# Editing an antibody against a SUF system Fe-S cluster assembly protein

Target, a SUF system Fe-S cluster assembly protein from Gammaproteobacteria (residues unprefixed): MSRLVEVVKSLLPGQGKRRAPSRDQLIEALRTVHDPEIPVNIYDLGLIYRLEVDDQGRVEIDMTLTAPACPVAGTLPHEVGRVIDAVPGVEDAVIHLVWSPPWSKERMSEEAQMKLGLL

Starting antibody Fv (heavy chain H: and light chain L:, each numbered sequentially): VH: EVQLVQSGAEVKKPGESLKISCKGSGYTFTDYGIGWVRQMPGKGLEWMGVIYPGDSETRYSPSFQGQVTISADKSISTAYLQWSSLKASDTAMYYCARFSGRPGVFRYDYSLDVWGKGTTVTVSS VL: QSVLTQPPSASGTPGQRVTISCSGSSSNIGFDAVYWYQQLPGTAPKLFIYRNRKRPSGVPDRFSGSKSGTSASLAISGLRSEDEADYYCAAWDYSTENAVFGTGTKVTVL

Backbone model:
């Protein structure tokens, strides 16, 4: 490749690093993932304890589950990883399943609690 | 350089025991799993199972559960595949490979990104 | 036992495009990502495609992967003699909590 072509490629989408995703884009992706038992997306359910993204598109998520013994507990973190990996600009995603503090219904957004009749 | 170095070829008789090894170097051994893959002569790749040396969690493919033992010694960065009583049908190439998944950490990546060169095991009477 | 289905062979002349299909199920390809491995004769497999379409460093951009539903495809554009090898798809199967390989495709360059 010529020097000019290399410079132009570095400026075009898909040749170098894309812009890192915004936090809002990641939250939107998380809102597409639902708990198998509670009809609320996992973000509004309060299952996401930490969400970080750096300027290189590396995402770290701490998440929990509504119950440790849930039979589908092994599949929900994988689904989170899948939807985050699909966000434009994500280079890598690491999902930590954490149990402290334990989840409780008070962690749900006010809107979600109202929707479920808990307020 | 990330490497997996496997032990040398083995020629055995039916009923004998065997333990083959896979030593990792150039990376933090406890950050990755080590998967084992069988390839019988002229056949495709078969997943046998994985060990996560960091917590010694082991998962076996259903076809291999109870047929082999997968283990690791993290102090020497080495994983093992072991038979208590070999059969002629165990004649195959055995690969180890670095596996990206970890218990409690999900990367949405189940690649085998670094492979050993394989250990040939021949079991014949 | 689960297995991903691939055609046993594919062929092309130098410069042609060859595609290899990989068919799975909702518990593997339909849920998780697909990976592709090249195995040159007498050697260990090598990762060529990960997470459906990404290439590790050193893998030519003429190799591309795609996925739709429970099926995946590997395409080799600009086929070269050094591409003659066996190719395996792979995926994680959440129902067994294990990896699963495809049956393998021998690519021949005519």

All structures are predicted, and every binding outcome is computed from their interfaces rather than measured.

## L:Y94F

Problem: What does removing a hydroxyl from CDR-L3 do?

Solution: The mutant ranks lower than the starting design, which stays. L:Tyr94 rests against Thr75. The hydroxyl may matter, but the mutant cannot be placed reliably enough to show why.

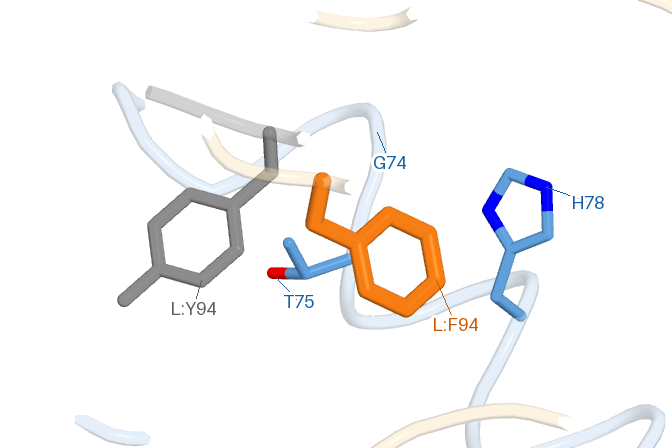
L:Y94F near Thr75 and His78, with the old side chain gray, the new one orange and target residues blue. Each close-up shows one of several predicted models, with close polar atoms joined by dashes; the discussion ignores those that don't recur across predictions.

## H:F106K+H:Y110D+L:F31V

Problem: What if two CDR-H3 rings become charged side chains and a CDR-L1 ring becomes valine?

Solution: The modelled interaction gets weaker. H:Phe106 lies against Pro77, Ile95 and Leu97, H:Tyr110 against His78, and L:Phe31 against Thr75 and His78. Lost aromatic packing is a plausible cause, though the mutant's contacts are uncertain.

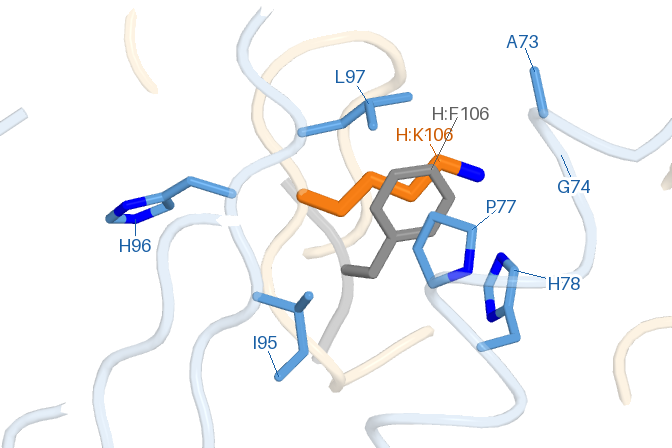
H:F106K with Pro77, Ile95 and Leu97.

## H:V105L+L:F31Y+L:K54P

Problem: How do leucine in CDR-H3, tyrosine in CDR-L1 and proline in CDR-L2 fare together?

Solution: They are expected to hurt. Originally H:Val105 touches His96, L:Phe31 touches Thr75 and His78, and L:Lys54 forms a salt bridge with Asp85. Proline cannot keep that bridge, but no edit is isolated and the new arrangement is unclear.

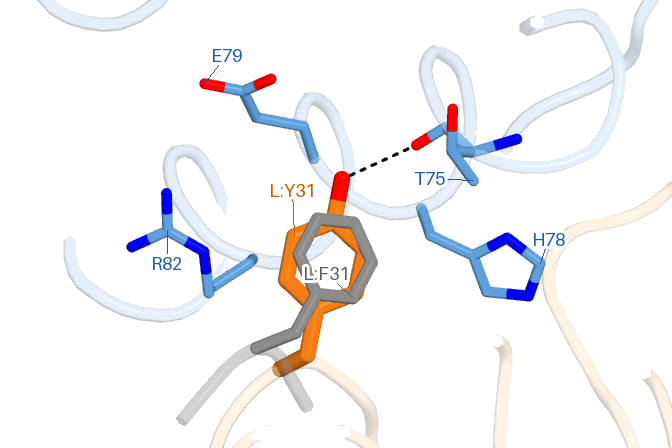
L:F31Y with Thr75, His78, Glu79 and Arg82.

## H:G104I+H:Y110D

Problem: What follows from putting isoleucine and aspartate into CDR-H3?

Solution: The pair ranks lower. H:Gly104 makes a backbone hydrogen bond with Leu97, and H:Tyr110 meets His78. A branched residue might strain the loop, or the charge might fit poorly; no dependable structure settles it.

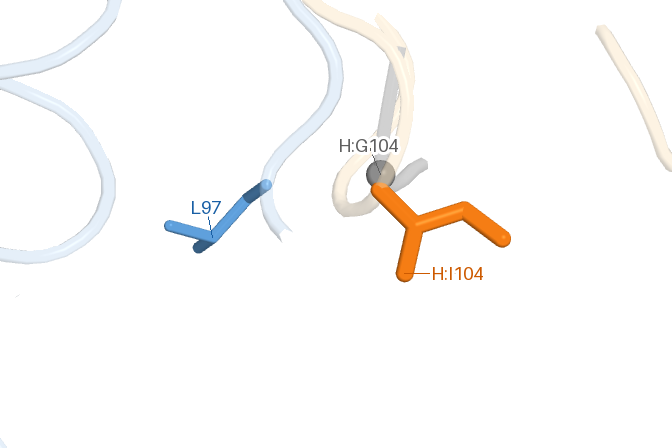
H:G104I beside Leu97.

## H:Y108F+L:Y94F

Problem: What if CDR-H3 and CDR-L3 each shed a hydroxyl?

Solution: The modelled interaction weakens. H:Tyr108 lies along the target helix at Gly81, Arg82 and Asp85, while L:Tyr94 meets Thr75. The new contacts are unresolved, and since L:Y94F ranks lower alone, H:Y108F cannot be judged separately.

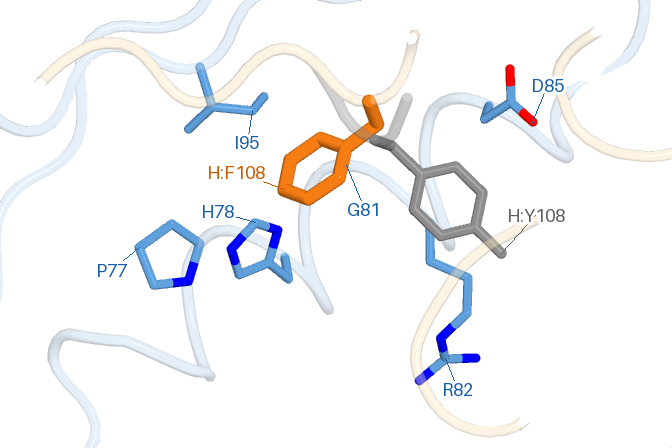
H:Y108F with Gly81, Arg82 and Asp85.

## H:V105P+H:Y108W

Problem: How does CDR-H3 respond to proline and tryptophan?

Solution: This mutant ranks lower. H:Val105 contacts His96 on a target strand, and H:Tyr108 contacts the helix. Proline could distort the loop or tryptophan crowd the helix, but the mutant's placement is too uncertain to tell.

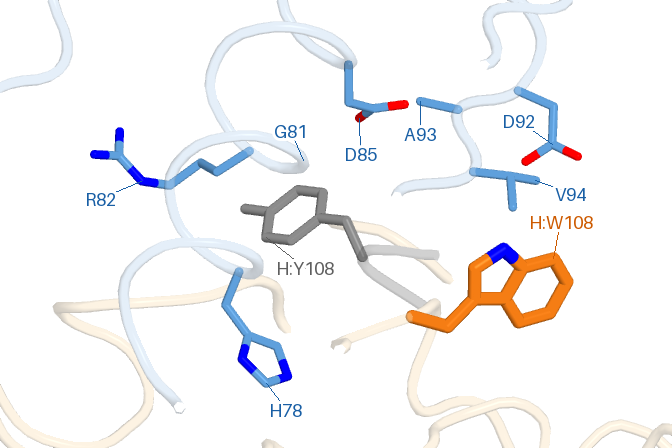
H:Y108W laid onto the earlier design's pose, near Gly81, Arg82 and Asp85.

## H:R107F+H:Y110F

Problem: What do two more phenylalanines in CDR-H3 do?

Solution: Together they are expected to hurt. H:Arg107 forms a salt bridge with Asp92 and leans on Val94; H:Tyr110 touches His78. Losing the charge pair may contribute, although no trustworthy complex emerges.

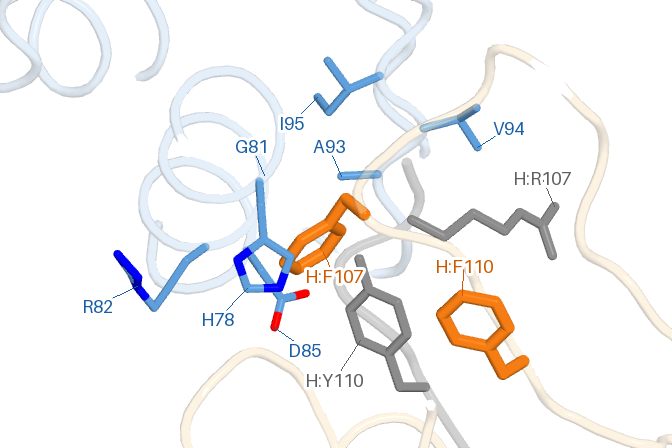
H:R107F+H:Y110F with His78, Arg82 and Val94.

## H:V105L+H:F106L

Problem: What if neighboring CDR-H3 residues both become leucine?

Solution: The modelled interaction gets weaker. H:Val105 meets His96, while H:Phe106 nestles among Pro77, Ile95 and Leu97 and pairs its backbone with Ile95. The leucines cannot be positioned with confidence, but the result suggests that shape matters as well as hydrophobicity.

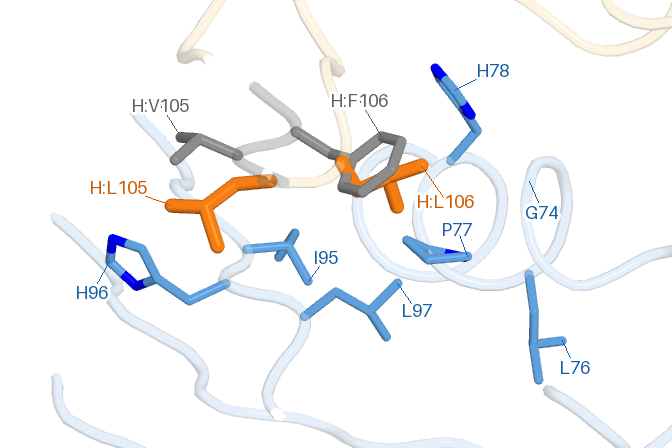
H:V105L+H:F106L laid onto the earlier design's pose, near Pro77, Ile95, His96 and Leu97.

## H:R107Y

Problem: How does tyrosine compare with arginine in mid CDR-H3?

Solution: It ranks lower. Its own contacts are unknown, but neutral tyrosine cannot reproduce the salt bridge from H:Arg107 to Asp92, and it may fit Val94 differently.

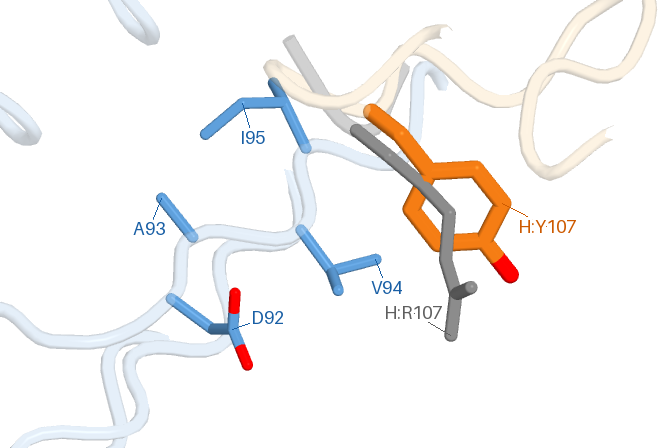
H:R107Y with Asp92 and Val94.

## H:G104Y+H:R107K

Problem: What if CDR-H3 gains a ring and exchanges one positive residue for another?

Solution: The combination is expected to hurt. Lysine keeps the charge but may miss arginine's geometry at Asp92, and replacing glycine may disturb the backbone bond to Leu97. Without a reliable model, both remain guesses.

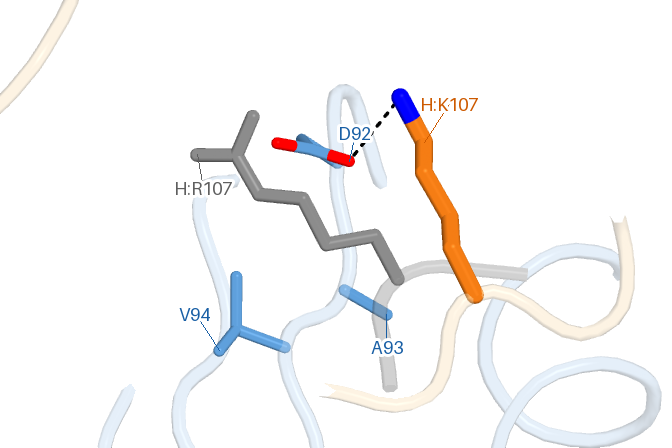
H:R107K with Asp92, Ala93 and Val94.

## H:D55Y+H:P103I+L:F31Y

Problem: How do tyrosines in CDR-H2 and CDR-L1 fare alongside isoleucine in CDR-H3?

Solution: The mutant ranks far higher and replaces the start as the best design so far. H:Asp55 and H:Pro103 have no lasting target contacts, whereas H:Tyr55 covers Cys70, Pro71 and Val72, and H:Ile103 meets Pro71 and Val72. H:Tyr52 and H:Glu57 also join this target loop.

L:Tyr31 rests on Arg82 instead of Thr75 and His78, and L:Arg51 loses its hydrogen bond to the Glu91 backbone. Covering the nonpolar loop plausibly explains the gain, but no single edit can be credited.

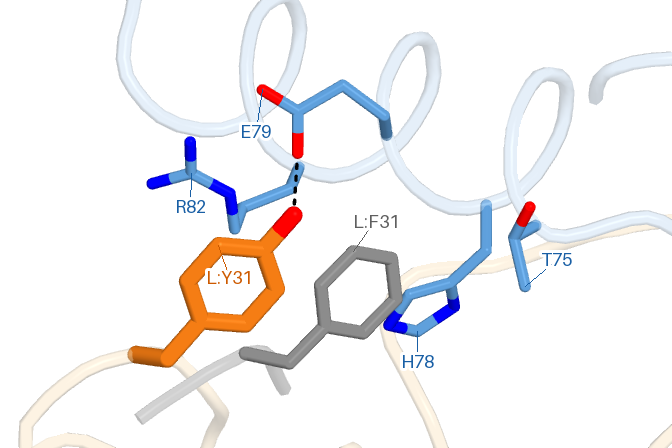
L:F31Y with Thr75, His78, Glu79 and Arg82.

## H:Y52L

Problem: What happens when a CDR-H2 tyrosine becomes leucine?

Solution: The modelled interaction gets much weaker, so tyrosine stays. Leucine still touches Val72, but H:Glu57 loses Cys70 and H:Ile103 loses Pro71 and Val72, while L:Arg51 regains its bond to Glu91. The ring probably helps hold its neighbors against the target loop.

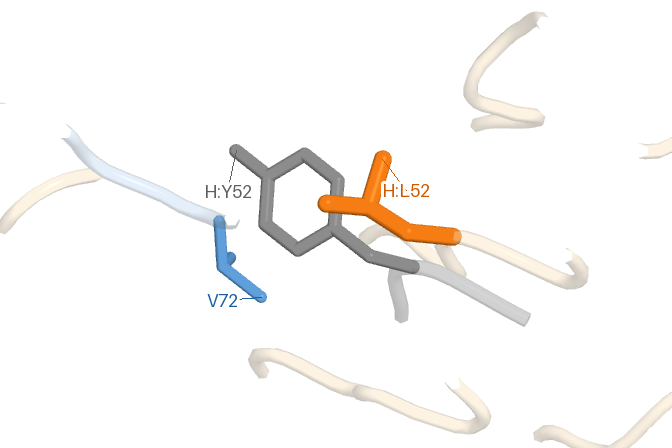
H:Y52L beside Val72.

## H:F99L+H:F106Y

Problem: What if two CDR-H3 phenylalanines become leucine and tyrosine?

Solution: The pair is expected to help, and both edits are carried forward. Like the phenylalanine before it, H:Tyr106 contacts Pro77 and Leu97 and pairs with the Ile95 backbone. It gives up a Gly74 contact but adds a hydrogen bond to the Pro71 backbone, a plausible source of the gain. Neither H:Phe99 nor H:Leu99 consistently reaches the target, though an indirect effect is possible.

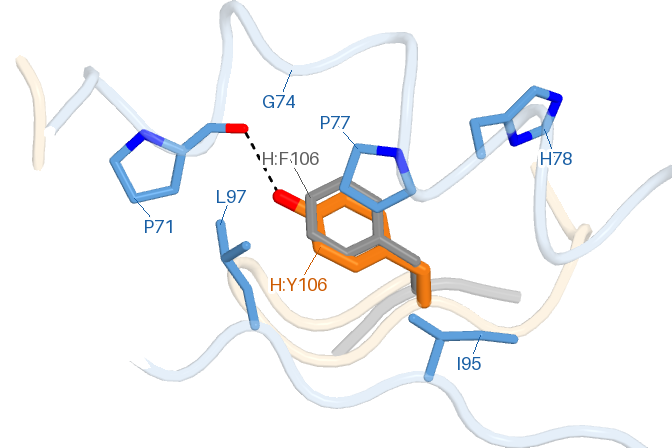
H:F106Y with Pro71, Pro77, Ile95 and Leu97.

## H:Y55R+H:G104S+L:R53F

Problem: How do arginine in CDR-H2, serine in CDR-H3 and phenylalanine in CDR-L2 fare?

Solution: The mutant ranks lower than the best design so far and is dropped. H:Arg55 lacks tyrosine's contacts with Cys70, Pro71 and Val72, and H:Ser104 lacks glycine's bond to Leu97. Neither L:Arg53 nor L:Phe53 engages the target steadily.

The binder shifts: H:Tyr52 and H:Glu57 leave Val72, H:Ile103 leaves Pro71, and L:Arg51 bonds to the Glu91 backbone. The loop and strand losses likely outweigh that bond.

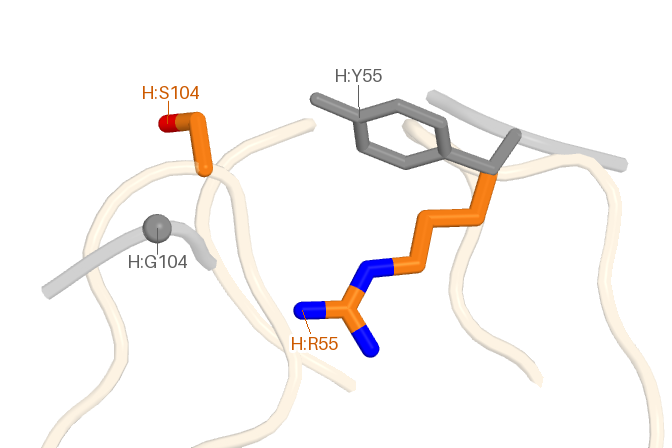
H:Y55R+H:G104S with the old binder laid onto the new pose and no target residue near enough to draw.

## H:Y110N

Problem: What does a small amide do in place of a CDR-H3 tyrosine?

Solution: The modelled interaction gets stronger, and the edit is kept. H:Tyr110 presses against His78 and hydrogen-bonds to it, whereas H:Asn110 only grazes it. These contacts do not explain the gain.

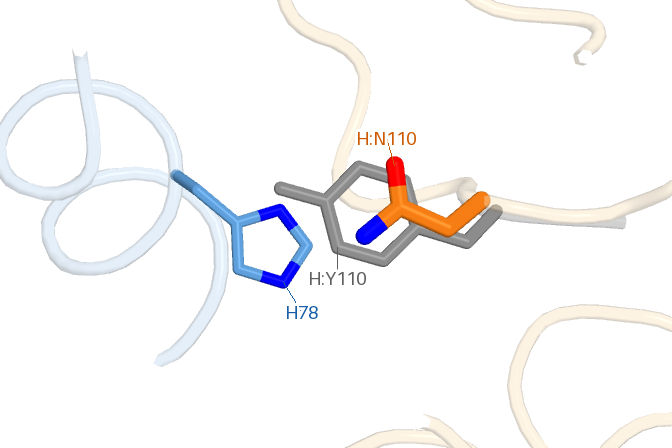
H:Y110N beside His78.

## The design with H:D55Y+H:F99L+H:P103I+H:F106Y+H:Y110N+L:F31Y

The overall best design ranks far higher than the start and has a confidently predicted interface: VH: EVQLVQSGAEVKKPGESLKISCKGSGYTFTDYGIGWVRQMPGKGLEWMGVIYPGYSETRYSPSFQGQVTISADKSISTAYLQWSSLKASDTAMYYCARLSGRIGVYRYDNSLDVWGKGTTVTVSS VL: QSVLTQPPSASGTPGQRVTISCSGSSSNIGYDAVYWYQQLPGTAPKLFIYRNRKRPSGVPDRFSGSKSGTSASLAISGLRSEDEADYYCAAWDYSTENAVFGTGTKVTVL

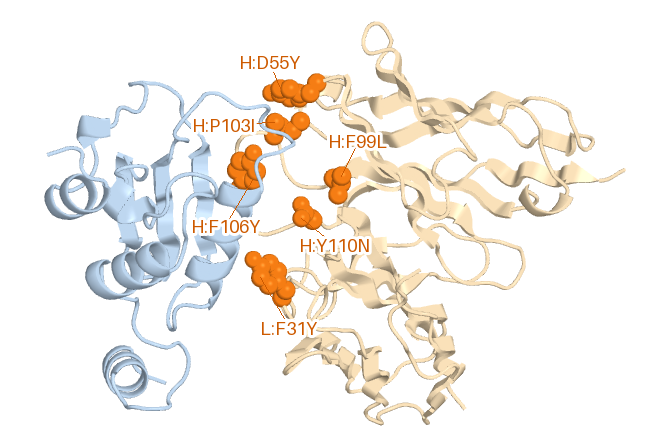
The whole final complex, with the target pale blue, the binder pale orange and side chains that differ from the start as orange spheres.

## What this target wants

Along the target strand, the predictions favor a CDR-H3 that pairs backbones through H:Gly104 and H:Tyr106, whose side chain can also bond to Pro71. Compact H:Val105 meets His96, and positive H:Arg107 pairs with Asp92. On the Cys70 to Val72 loop, they favor aromatic and hydrophobic cover from H:Tyr52, H:Tyr55 and H:Ile103.

The helix takes a ring at H:Tyr108 and hydrogen bonds from L:Tyr31 to Glu79 and Arg82 and from L:Asp32 to His78; nearby, H:Asn110 is preferred to tyrosine. Positive side chains meet the target's acids, L:Arg51 at Asp85 and Asp92, and L:Lys54 at Glu91.

The predictions argue against H:Y52L, H:R107Y and L:Y94F individually. Replacing H:Gly104, H:Val105 or H:Tyr108, or removing the ring at H:Tyr55 or H:Tyr106, also looks risky, although that evidence comes only from combined edits.